Engineer: What is the target?

Analyst: It is YajC from Pseudomonadota, a subunit of the Sec translocon accessory complex, possibly just one domain of it.

Engineer: The target sequence is: MKEHKAKIDAVKRGDQVVTGGGLIGKVTKVEDNVAEIELAPGMKVRAIKSTLTDIVDPLNAKPAND

The starting design, a 92-residue helical minibinder, is: SKAKDRKDVKELRDALRFNARLQEKRGKRVLKKSKSERRRYMRMLNQSKREASAALRAAKSLVSSKKAKRKADSILKDFKRAVDSIIKKLAQ

A model of the two together, with the target as the first chain:
Amino acid sequence: MKEHKAKIDAVKRGDQVVTGGGLIGKVTKVEDNVAEIELAPGMKVRAIKSTLTDIVDPLNAKPAND
Amino acid sequence: SKAKDRKDVKELRDALRFNARLQEKRGKRVLKKSKSERRRYMRMLNQSKREASAALRAAKSLVSSKKAKRKADSILKDFKRAVDSIIKKLAQ
Repeated sequence: MKEHKAKIDAVKRGDQVVTGGGLIGKVTKVEDNVAEIELAPGMKVRAIKSTLTDIVDPLNAKPAND
Repeated sequence: SKAKDRKDVKELRDALRFNARLQEKRGKRVLKKSKSERRRYMRMLNQSKREASAALRAAKSLVSSKKAKRKADSILKDFKRAVDSIIKKLAQ
């Protein structure tokens, strides 16, 4: 619970995340409970931050930044 | 412009193909899991299709040509077909 909340609060613009539907995208905007995730140019999904997971090993997945 | 449309369509295609391959890889692992875990993943896959469909509708307003819009629709159809194949295997 507390560690999950800390991860939610750590979500920041530029992170590569997995949506509740299992799609990988990049965070483009962060609000208190919601983040905007871009899957491709103009393909944006608004997601509740608590439903997002980050990619732990970006070298084995498409990088979110750089 | 035509160059911008081609770039946008390529990025859309690459993103959805990447996501479809990841779903396929995870689906193979989930086939070994319990019935309840497979059902949970099937629900997630149906959400994946809804998310991709909604996001594509927004993205189509950004491409200018009818040809590019048709290509975007085809790319989404291919993504949905790939996801449906996984759902079918999980339901067996």

Where is the site?

Analyst: It covers two stretches of strand and loop on the target: Thr19 to Ile24, including three consecutive glycines, and Leu39 to Val45. All structures and effects here are computed, not measured, with each effect resting on a structure prediction model's score for the interface. Each variant is compared with the reference, the best design so far.

Engineer: What does N19H do? Binder Asn19, in helix 1, packs against target Leu23 and hydrogen-bonds to the Ile24 backbone.

Analyst: It is predicted to be harmless, but no improvement, so the reference stays. Histidine keeps both interactions, probably because its ring can also hydrogen-bond.

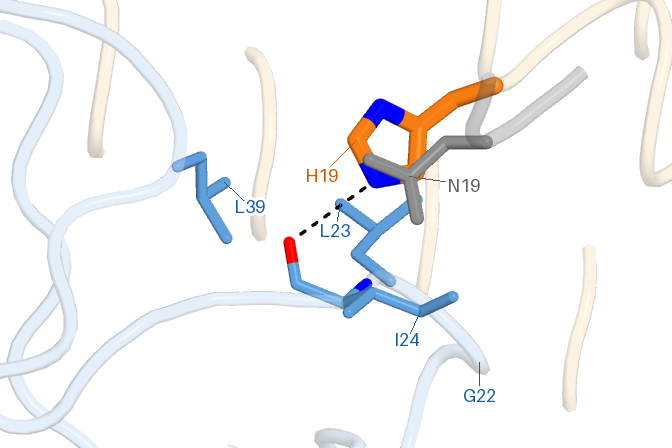
N19H near target Leu23 and Ile24, with the old side chain gray, the new one orange and target residues blue, as in all close-ups. In every panel, a dashed line is a polar contact in that particular model; only those that persist from model to model count as bonds in the text.

Engineer: And A15S, Q47T, L62G and F79A together? On the target, the old residues respectively graze Leu39 and Ala40, lie against Gly20 and Gly21, meet Gly42, and meet Leu23.

Analyst: The set is computed to be unfavorable, with no reliable binding position. Three side chains shrink, which may cost packing, but no single mutation can be blamed.

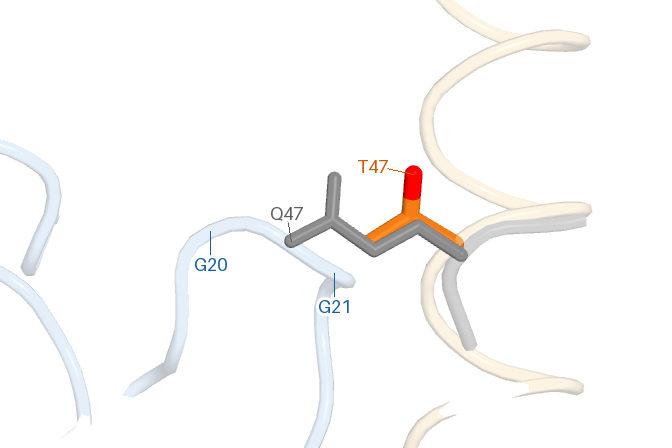
Q47T beside target Gly20 and Gly21.

Engineer: What about A15I with F18W? Binder Ala15 grazes target Leu39 and Ala40, while binder Phe18 rests on target Ile24.

Analyst: That is a predicted loss, and the binder's placement becomes uncertain. Two larger side chains on one face of helix 1 may crowd the interface.

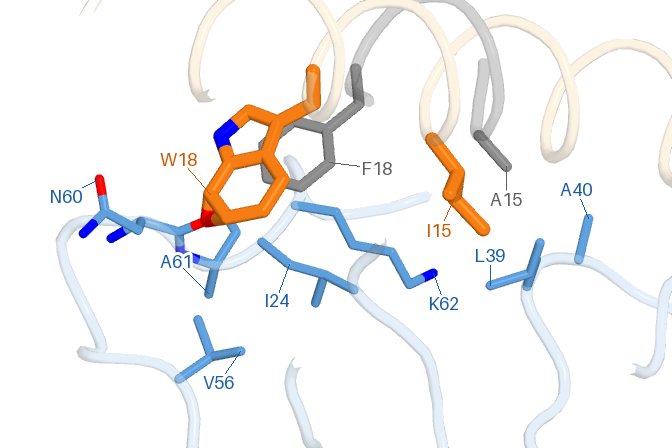
F18W and A15I with target Ile24, Leu39 and Ala40.

Engineer: How does L62K fare alone? Binder Leu62, in helix 2, packs against target Gly42.

Analyst: The score is about level, and the reference stands. Lysine makes no consistent contact, which suggests that the leucine contributes little here.

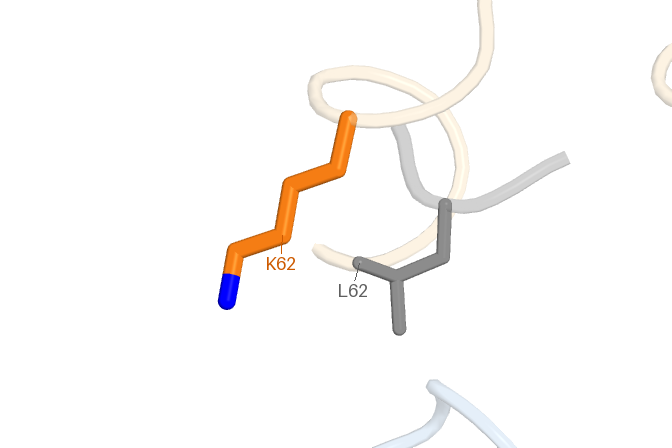
L62K, with no target residue close enough to be drawn.

Engineer: And F18Y, which adds a hydroxyl to the ring resting on target Ile24?

Analyst: It is predicted to be neutral and is not kept. Tyrosine only brushes Ile24, and binder Ser48 loses its hydrogen bond to target Gly21. These contacts don't explain the unchanged result.

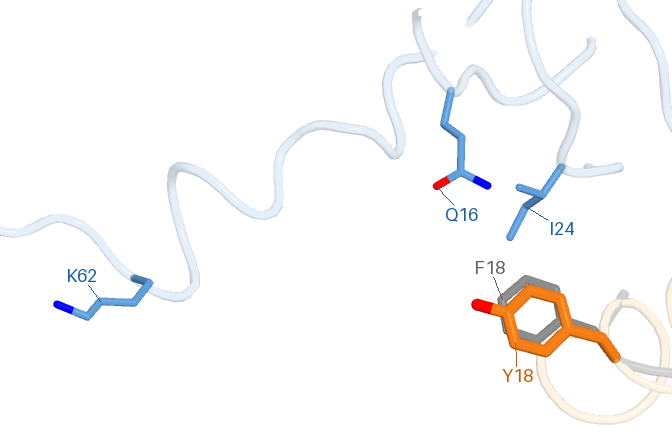
F18Y near target Gln16, Ile24 and Lys62.

Engineer: Take L16Y, F18L, M44R and A58R. The old residues respectively touch target Met43, Ile24, the Gly21 and Gly22 pair, and, faintly, Gly42.

Analyst: This variant is inferior by the score and has no dependable docking. Two bulky, charged arginines may suit these uncharged surfaces poorly, though the other mutations could contribute.

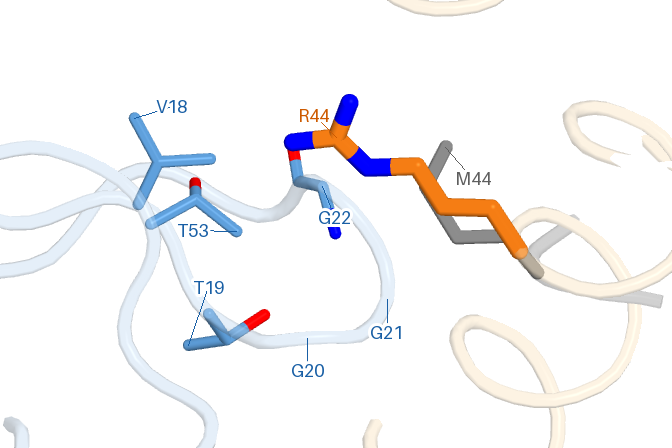
M44R by target Gly20, Gly21 and Gly22.

Engineer: What of D8A, A55L, R57K and L62K? Binder Asp8 grazes target Pro41, and binder Ala55 meets target Met43 and Lys44. Binder Arg57 has no steady contact, and Leu62 sits on target Gly42.

Analyst: Together they give a large predicted gain and become the reference. Binder Leu55 packs against target Leu39 and Met43. Binder Lys62 and Ala58 also settle on Met43, Ala8 brushes it, and Leu16 leaves it, while Lys57 stays free. Leucine plausibly fills a hydrophobic patch better than alanine, but its share is not isolated.

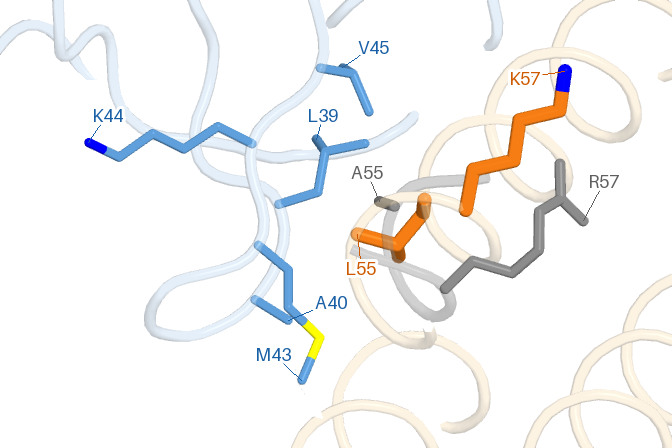
A55L and R57K, with target Leu39, Met43 and Val45.

Engineer: From there, what do M44E and A58L do? Binder Met44 covers target Gly21 and Gly22, and binder Ala58 sits against target Met43.

Analyst: They are predicted to be very harmful, leaving no trustworthy arrangement. Glutamate may bury a charge against the glycines, or leucine may overfill a tight space.

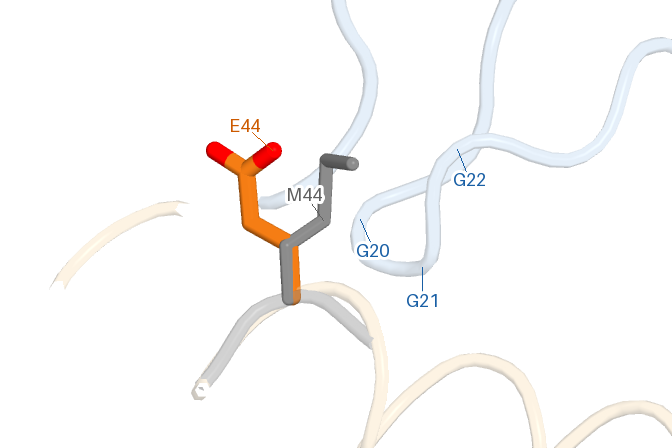
M44E near target Gly20, Gly21 and Gly22.

Engineer: And A8K, E11D, L12Y and A58I? Binder Glu11 packs against target Pro41. Binder Leu12 and Ala58 contact target Met43, which Ala8 just reaches.

Analyst: The combination is computed to be strongly unfavorable, and the complex is unresolved. Three side chains grow around Met43, so crowding is a reasonable guess.

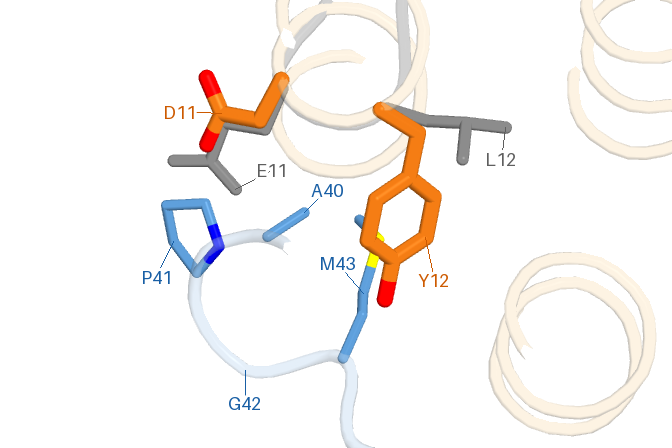
E11D and L12Y near target Pro41 and Met43.

Engineer: What about M44L alone, replacing the methionine over target Gly21 and Gly22?

Analyst: A large predicted loss follows. Leucine keeps Gly21 but loses Gly22. Glycines leave the backbone exposed, and a long, flexible methionine probably lies along it better than a branched chain can.

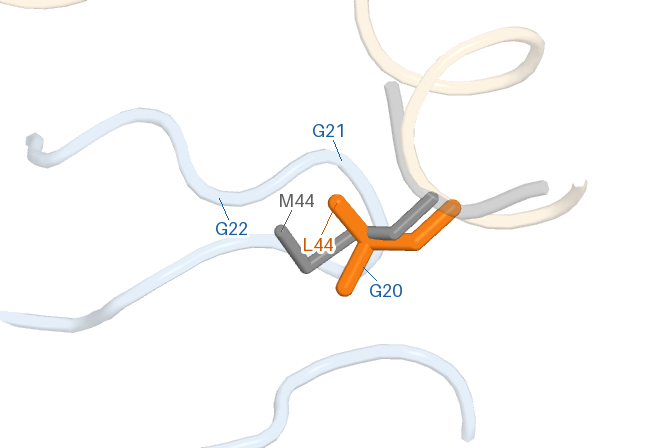
M44L against target Gly20, Gly21 and Gly22.

Engineer: Consider Q23G, M44L, E51M and A54M. Binder Gln23 hydrogen-bonds to the target's Gly22 backbone, and binder Glu51 to its Thr19 and Gly21 backbone. Binder Met44 covers target Gly21 and Gly22, and binder Ala54 meets target Val45.

Analyst: That variant is far inferior by the score, with no credible placement. It removes hydrogen-bonding groups, but M44L is already costly alone, so the others cannot be judged.

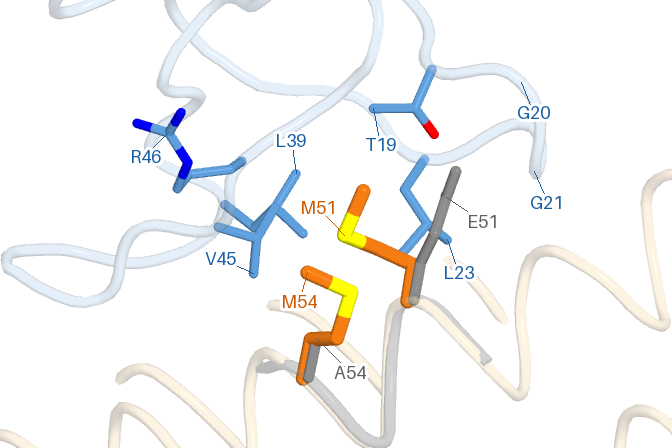
E51M and A54M near target Thr19, Gly21 and Val45.

Engineer: What does N19H do on the present reference? Binder Asn19 still contacts target Leu23 and bonds to the Ile24 backbone.

Analyst: Here it is predicted to be helpful, and it joins the reference. Histidine keeps both interactions and adds packing against Ile24, while binder Gln47 gains contact with target Gly20. The four mutations adopted earlier may seat the binder so that the ring's extra surface counts.

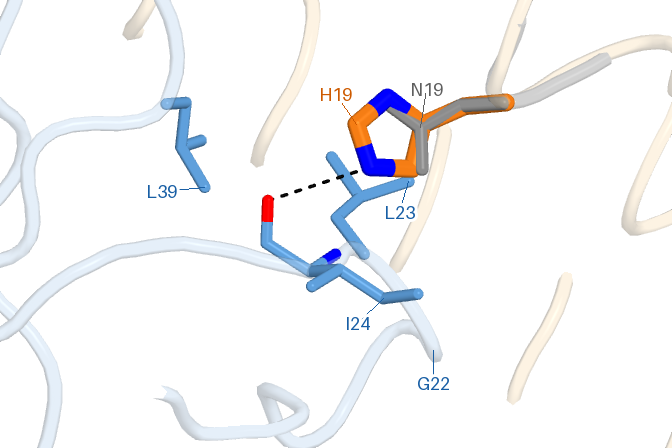
N19H with target Gly22, Leu23, Ile24 and Leu39.

Engineer: And L55I, where the binder's leucine packs against target Leu39 and Met43?

Analyst: It is computed to be highly unfavorable. Isoleucine touches the same pair, but binder Ala54 loses target Val45. Branching next to the backbone may shift how helix 2 sits, so shape seems to matter beyond hydrophobicity.

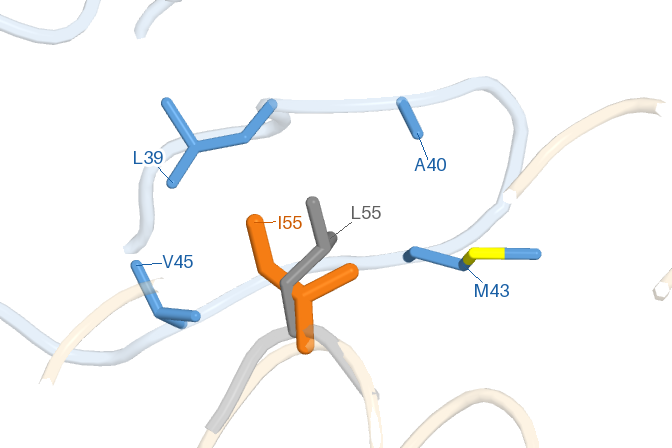
L55I among target Leu39, Ala40, Met43 and Val45.

Engineer: How does M44H compare with the methionine covering target Gly21 and Gly22?

Analyst: It is predicted to be very harmful. Histidine only skims target Gly20 and Gly21. Binder Ala15 loses target Ala40, although binder Lys62 gains target Gly42. Like leucine, the ring probably cannot follow the backbone as methionine does.

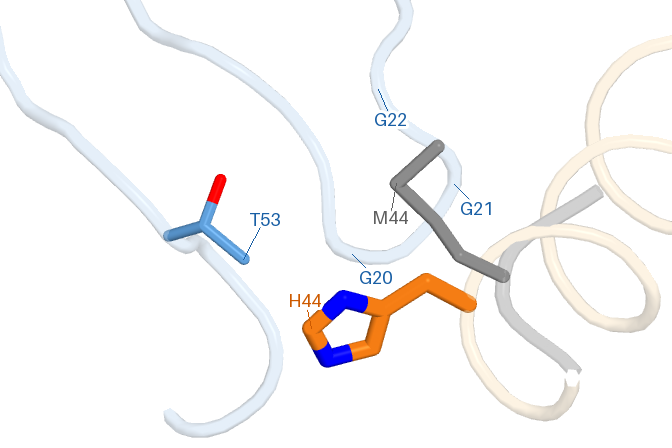
M44H near target Gly20, Gly21 and Gly22.

Engineer: What about E51R? Binder Glu51 hydrogen-bonds to target Thr19 and the Gly21 backbone.

Analyst: The predicted loss is large, and no clear binding mode emerges. Glutamate accepts hydrogen bonds, whereas arginine is a longer donor of opposite charge and probably cannot replace them.

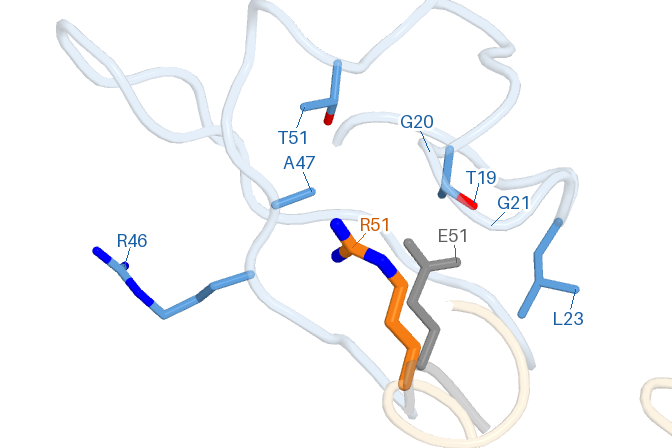
E51R near target Thr19, Gly21 and Arg46.

Engineer: And S48Y? Binder Ser48 packs against target Gly21 and hydrogen-bonds to its backbone.

Analyst: By the score it is far inferior, and the docking becomes unreliable. Serine sits close to the target, where there is probably no room for an aromatic ring.

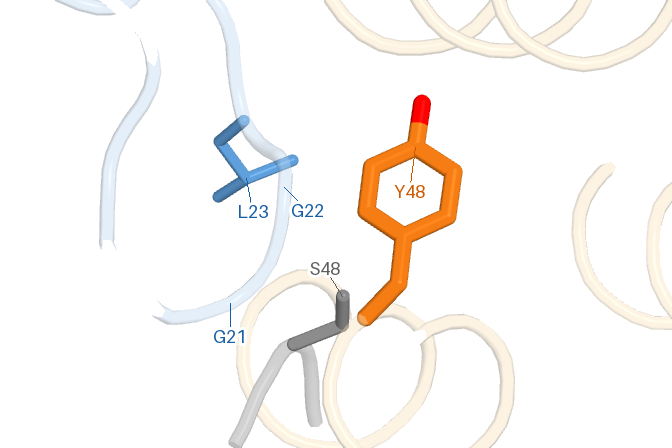
S48Y by target Gly21, Gly22 and Leu23.

Engineer: What do E11D and Q23L do together? Binder Glu11 rests on target Pro41, and binder Gln23 bonds to the target's Gly22 backbone.

Analyst: The pair is computed to be favorable and becomes the reference. Aspartate keeps Pro41. Leucine gives up the hydrogen bond and lightly touches target Gly21, Gly22 and Leu23, while binder Lys62 gains target Gly42. The bond is evidently dispensable here, but the contacts don't clearly explain the gain or credit either mutation.

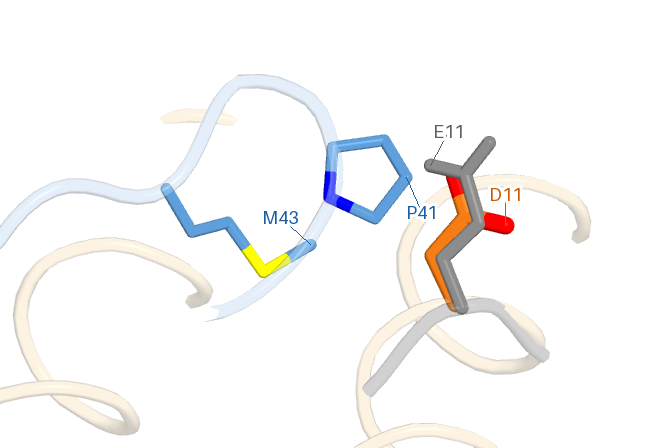
E11D beside target Pro41 and Met43.

Engineer: Which design is best overall?

Analyst: This one, carrying D8A, E11D, N19H, Q23L, A55L, R57K and L62K. It is far superior to the start by the score, with a confidently predicted interface. Its sequence is: SKAKDRKAVKDLRDALRFHARLLEKRGKRVLKKSKSERRRYMRMLNQSKREASALLKAAKSKVSSKKAKRKADSILKDFKRAVDSIIKKLAQ

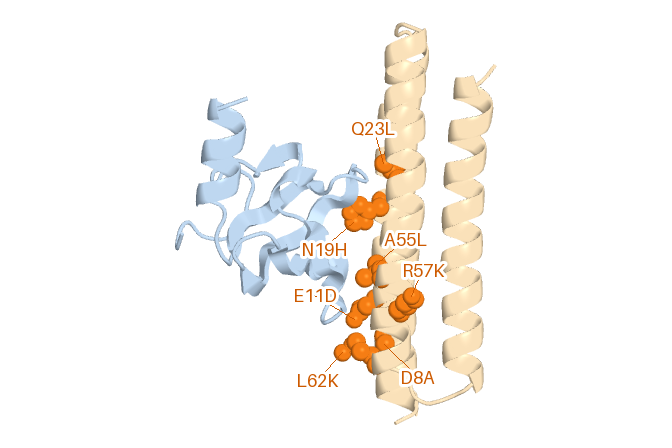
The final complex, with the target pale blue, the binder pale orange and side chains that differ from the start as orange spheres.

Engineer: So what does this target want from a binder?

Analyst: At the target's glycine stretch, the predictions favor a flexible methionine at binder position 44, a small serine at 48 and a hydrogen-bond-accepting glutamate at 51, with Gln47 packed alongside. Binder His19 adds a backbone bond and packing at target Leu23 and Ile24.

At the target's hydrophobic Leu39, Met43 and Val45, they favor leucine at binder position 55, surrounded by alanines at 54, 58 and 59, with Leu12 and Lys62 also reaching Met43.

They argue against leucine or histidine at binder position 44, tyrosine at 48, arginine at 51 and isoleucine at 55. Enlarging binder Ala15, Ala54 or Ala58 also looks risky, though that evidence comes only from combined mutations.